Q: The target is a helix-turn-helix protein with this sequence: MLRCVFIKLREVHIDTDSMLRYDYKEFSAALGKRVKLMRKERGLTLRALVVQHGFHLTQIQRIEKGDGVSVPTLLRIAEVFQIPVEKLIAGLGLVEGGGSRSKSSKK

The starting design is a 65-residue minibinder: MEMIKRNIRRATRRAVETGTKAGERAFDELMDEVFGELTDDKEVEEIFAVFVEGIRLIYEAKANQ

A model of the two together, with the target as the first chain:
Amino acid sequence: MLRCVFIKLREVHIDTDSMLRYDYKEFSAALGKRVKLMRKERGLTLRALVVQHGFHLTQIQRIEKGDGVSVPTLLRIAEVFQIPVEKLIAGLGLVEGGGSRSKSSKK
Amino acid sequence: MEMIKRNIRRATRRAVETGTKAGERAFDELMDEVFGELTDDKEVEEIFAVFVEGIRLIYEAKANQ
Repeated sequence: MLRCVFIKLREVHIDTDSMLRYDYKEFSAALGKRVKLMRKERGLTLRALVVQHGFHLTQIQRIEKGDGVSVPTLLRIAEVFQIPVEKLIAGLGLVEGGGSRSKSSKK
Repeated sequence: MEMIKRNIRRATRRAVETGTKAGERAFDELMDEVFGELTDDKEVEEIFAVFVEGIRLIYEAKANQ
């Protein structure tokens, strides 16, 4: 039983032809831009985040600058925006896997 | 940097003295612009101190209205 379950997990195939690829730095940069955009769309000022939601400005700055965010903080941001976290992060950090023209083009 | 702090303090004073939503919005808009230009954690900490003081003064003024 246990070995069969373990073997099944190890046999999971990833379709490399359509494989999603992520870069954390790209994710963090895009997240920062999205957080700022969503904050402004909702009329949430930096002041409101500090006073009403208990953020420190350095937390906000690091997030919006693209330095990354802890998972607890990410969830808290989603709660502030009143959206599912999957919507907050949808599509972020995807890298262009097919951009080989700029790197390996010989001609 | 000192010019940025001065501008924040001026916006704070205007928001406090006028007691208007427009004054608060101007403060908030200035902070957004300043914050977007900061890339150094040390700069952010310095600006945060001025920002928090501005918030405190605005809230104290509103509480006394």

How does it sit on the target?

A: Every structure and outcome here is a computed prediction, not a laboratory measurement. On the binder's second helix, Glu24 and Asp28 form salt bridges with target Arg47, and Asp32 pairs with target Arg39. Binder Phe35, with Phe48 and Phe51 from the third helix, covers the patch around target Leu57.

Q: The first round is p.Glu24Asp, in the second helix. How does it fare?

A: It scores below the starting design. Glu24 pairs with target Arg47, whereas the variant has no reliably predicted placement. Aspartate keeps the charge but is one carbon shorter, so reach probably matters. Glu24 stays.

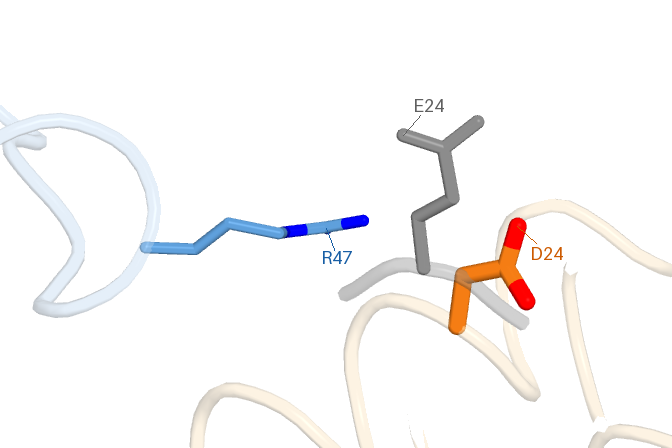
The p.Glu24Asp mutation beside target Arg47, with the old side chain gray, the new one orange and the target blue. Throughout, dashed lines are the polar contacts of just the one model drawn; some don't hold up in repeat predictions, and the text doesn't count them.

Q: What about p.Asp41Glu, in the third helix?

A: It outperforms the start in silico and is carried forward. Both acids form a salt bridge with target Arg62, but Glu41 also rests against target Thr58 and no longer sits close to target Asp67. The longer side chain may preserve the attraction while easing repulsion between negative charges.

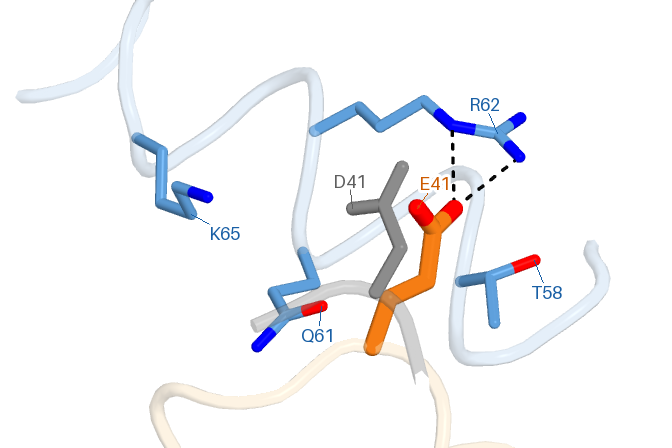
The p.Asp41Glu mutation with target Thr58, Gln61, Arg62 and Lys65.

Q: And p.Asp28Trp, in the second helix?

A: It scores far below the best design so far. Asp28 lies against target Thr45 and Arg47 and pairs with the arginine's charge. With tryptophan, no dependable complex emerges. Either added bulk or lost charge could be responsible.

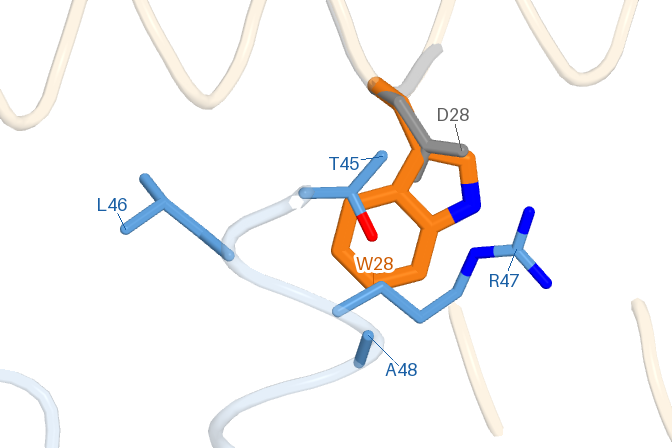
The p.Asp28Trp variant overlaid on the earlier pose, near target Thr45 and Arg47.

Q: How does p.Asp28Asn do?

A: It underperforms badly in silico, and its placement is uncertain. Asparagine is nearly the size of aspartate but cannot form the salt bridge with target Arg47, which points to charge as the missing ingredient.

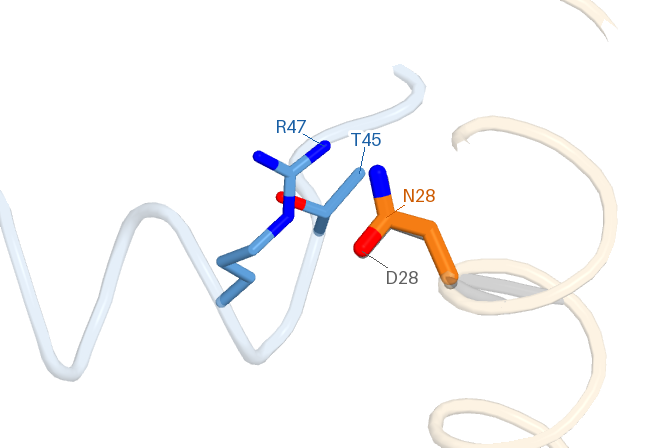
The p.Asp28Asn variant on the earlier pose, with target Thr45 and Arg47.

Q: What does p.Ile55Arg do in the third helix?

A: It scores far below the best design so far. Ile55 nestles against target Arg47 and Val51, while the variant cannot be placed with confidence. A positive side chain probably suits neither the neighboring arginine nor the nonpolar valine.

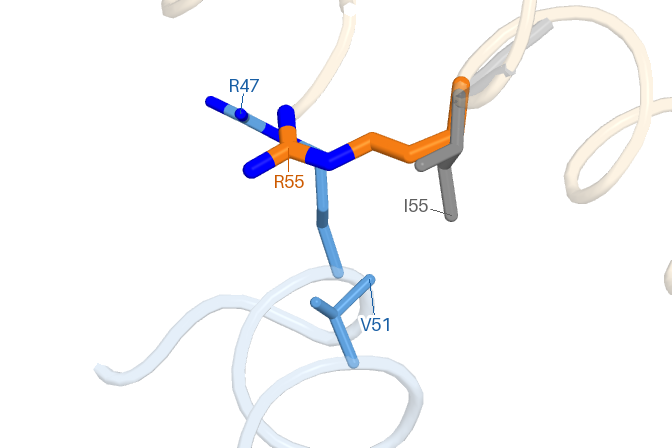
The p.Ile55Arg variant on the earlier pose, with target Arg47 and Val51.

Q: And p.Glu45Lys, on the same helix?

A: It underperforms by a wide margin in silico. Glu45 touches target Thr58, and the lysine variant has no clear binding arrangement. That contact alone does not explain the drop, though reversing a charge near this positively charged target surface may be costly.

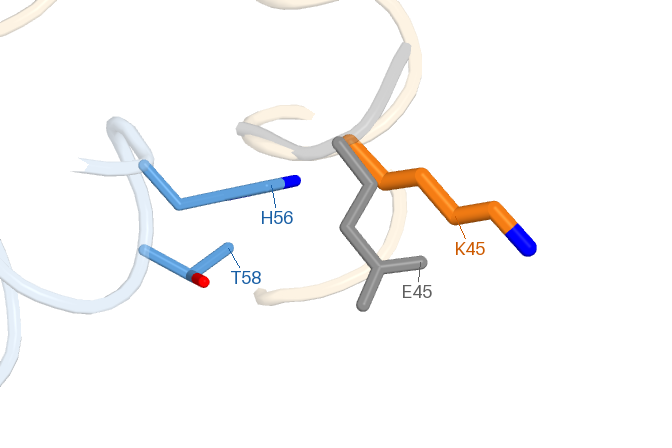
The p.Glu45Lys variant on the earlier pose, with target His56 and Thr58.

Q: What happens with p.Asp28Leu?

A: It scores far below the best design so far, without a trustworthy fit. Leucine could in principle lie against target Thr45 and Arg47, but nonpolar contact apparently cannot replace the salt bridge.

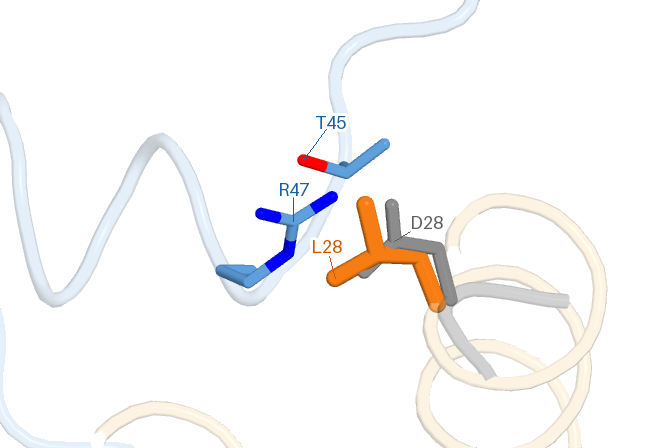
The p.Asp28Leu variant on the earlier pose, with target Thr45 and Arg47.

Q: How about p.Phe48Ile, in the third helix?

A: It scores above the best design so far and is kept alongside Glu41. Phe48 contacts target Val50, His56 and Leu57, whereas Ile48 keeps Leu57 and shifts to Thr58 and Gln61. The smaller side chain may fit this surface more easily, even though binder Leu38 loses a backbone hydrogen bond to target Gln61.

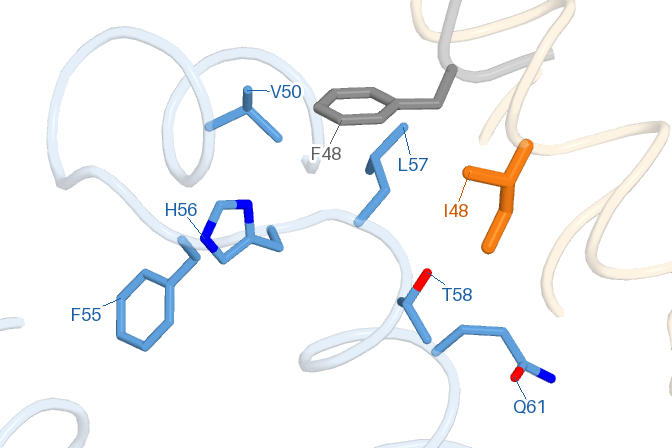
The p.Phe48Ile mutation among target Val50, His56, Leu57, Thr58 and Gln61.

Q: What comes of p.Asp28Gly?

A: It underperforms heavily in silico, leaving the complex poorly defined. Glycine removes the side chain that meets target Thr45 and Arg47, charge included, and may also loosen the helix.

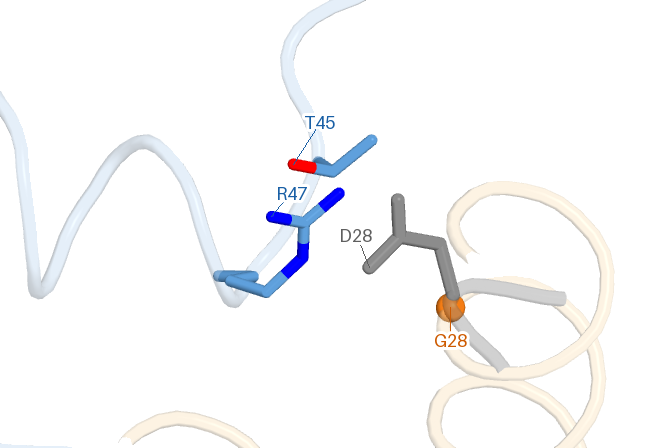
The p.Asp28Gly variant on the earlier pose, with target Thr45 and Arg47.

Q: The next round is p.Phe35Met, in the second helix. What is the result?

A: It scores far above the best design so far and is carried forward. Both side chains touch target Leu46, Leu57 and Gln61, so the partners alone do not explain the gain. Flexible methionine plausibly molds to this patch better than a rigid ring.

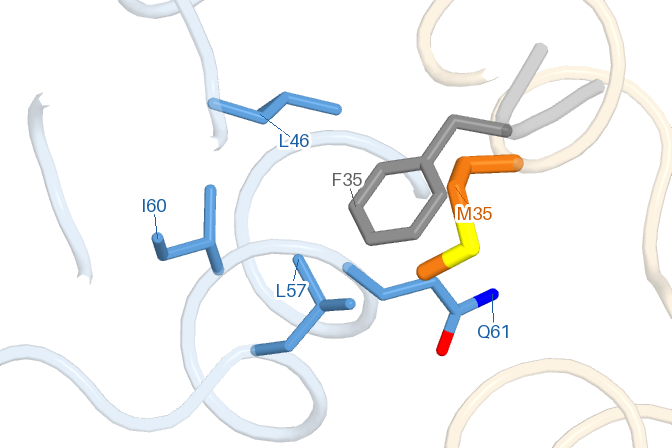
The p.Phe35Met mutation with target Leu46, Leu57, Ile60 and Gln61.

Q: And p.Gly23Ala, earlier in that helix?

A: It scores about level, so Gly23 stays. Neither residue makes lasting contact with the target. Elsewhere, binder Met31 gains contact with target Arg47 and binder Lys62 is no longer near that like charge, with no evident benefit.

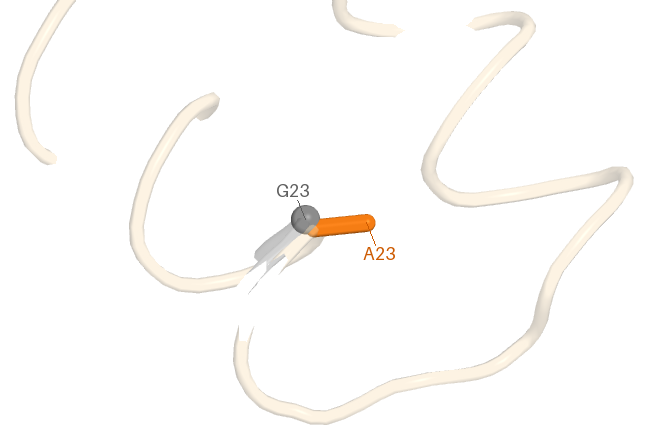
The p.Gly23Ala mutation, with no target residue near enough to draw.

Q: What about p.Asp28His?

A: It falls far below the best design so far in silico, with no reliable placement. Histidine is mostly neutral, so it probably cannot reproduce aspartate's pairing with target Arg47.

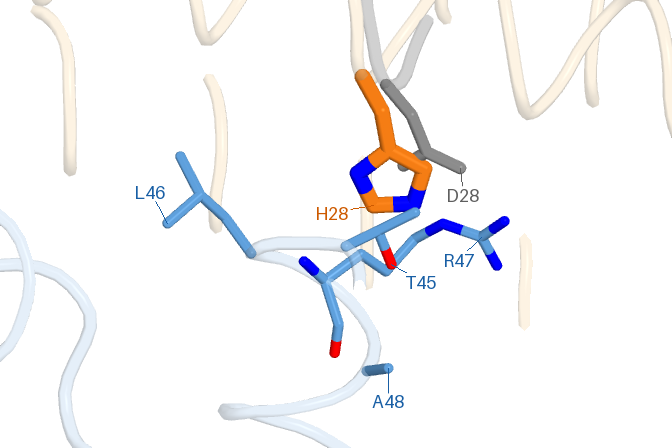
The p.Asp28His variant on the earlier pose, near target Thr45 and Arg47.

Q: How does p.Phe27Asp fare, one position earlier?

A: It underperforms sharply in silico. Phe27 lies against target Arg47, and the variant's position on the target is unresolved. Aromatic rings pack well against arginine, and another acid beside binder Glu24 and Asp28 seems a poor substitute.

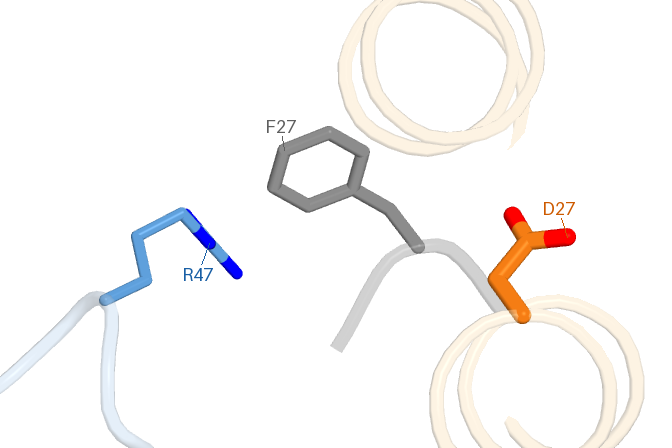
The p.Phe27Asp variant on the earlier pose, with target Arg47.

Q: And p.Met31Leu, also in the second helix?

A: It scores about the same as the best design so far and is not kept. Leu31 retains methionine's contacts with target Leu46 and Leu57 and adds Arg47. Binder Asp32 gains a salt bridge with target Lys40, while binder Met35 loses target Leu57. These shifts may offset one another.

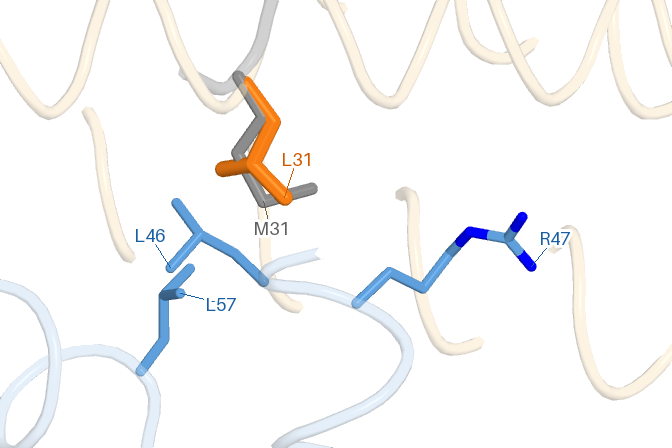
The p.Met31Leu mutation with target Leu46, Arg47 and Leu57.

Q: What does p.Thr20Ser do, in a binder loop?

A: It roughly ties in silico, and Thr20 remains. Neither small polar side chain consistently touches the target. A salt bridge appears between binder Asp32 and target Lys40 without a noticeable advantage.

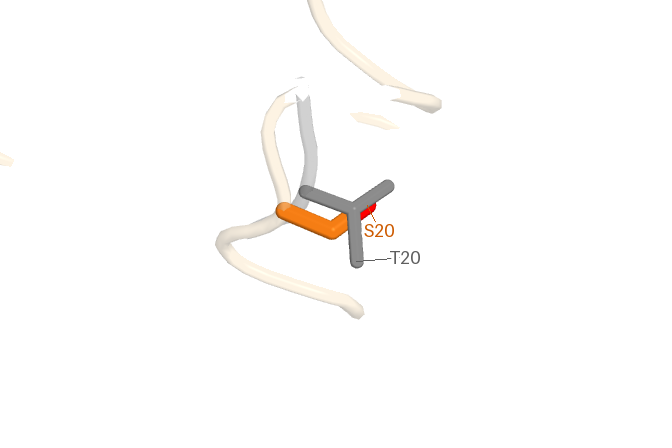
The p.Thr20Ser mutation, with no target residue close enough to show.

Q: How about p.Ile48Ala, in the third helix?

A: It outperforms the best design so far in silico and is kept. Ile48 touches target Leu57, Thr58 and Gln61, while Ala48 touches only Leu57. Elsewhere, binder Met31 reaches target Arg47, binder Asp32 pairs with target Lys40, and binder Met35 gains a backbone hydrogen bond to target Gln61. Less bulk may let the neighboring helix settle closer, consistent with the earlier step from phenylalanine to isoleucine.

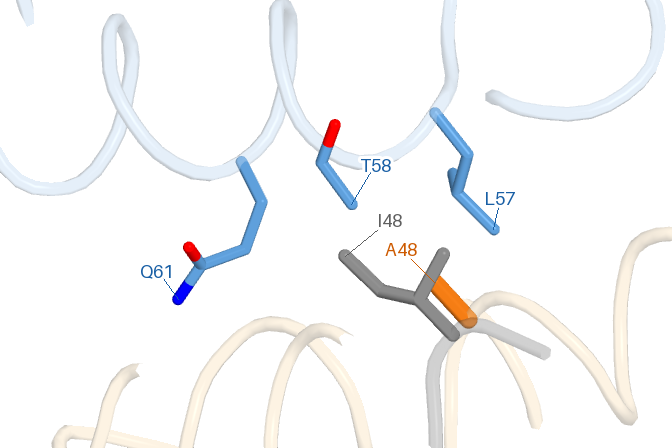
The p.Ile48Ala mutation with target Leu57, Thr58 and Gln61.

Q: Which design is best overall?

A: The one carrying p.Phe35Met, p.Asp41Glu and p.Phe48Ala. It scores far above the start and has a confidently predicted interface.

Its sequence is: MEMIKRNIRRATRRAVETGTKAGERAFDELMDEVMGELTDEKEVEEIAAVFVEGIRLIYEAKANQ

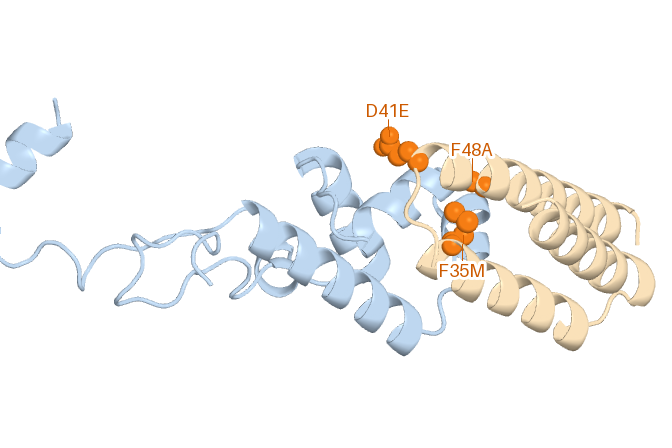
The final complex, with the target pale blue, the binder pale orange and side chains that differ from the start as orange spheres.

Q: What does this target want from a binder?

A: The predictions favor surrounding target Arg47 with aspartate at binder position 28, the longer glutamate at 24, an aromatic ring at 27 and a nonpolar side chain at 55. They also prefer glutamate at 41, facing target Arg62. Around target Leu46 and Leu57, fit appears to matter more than bulk: flexible methionine at 35, methionine or leucine at 31, and small alanine at 48. They disfavor removing the charge at 28, shortening Glu24, putting an acid at 27, or introducing positive charge at 45 or 55.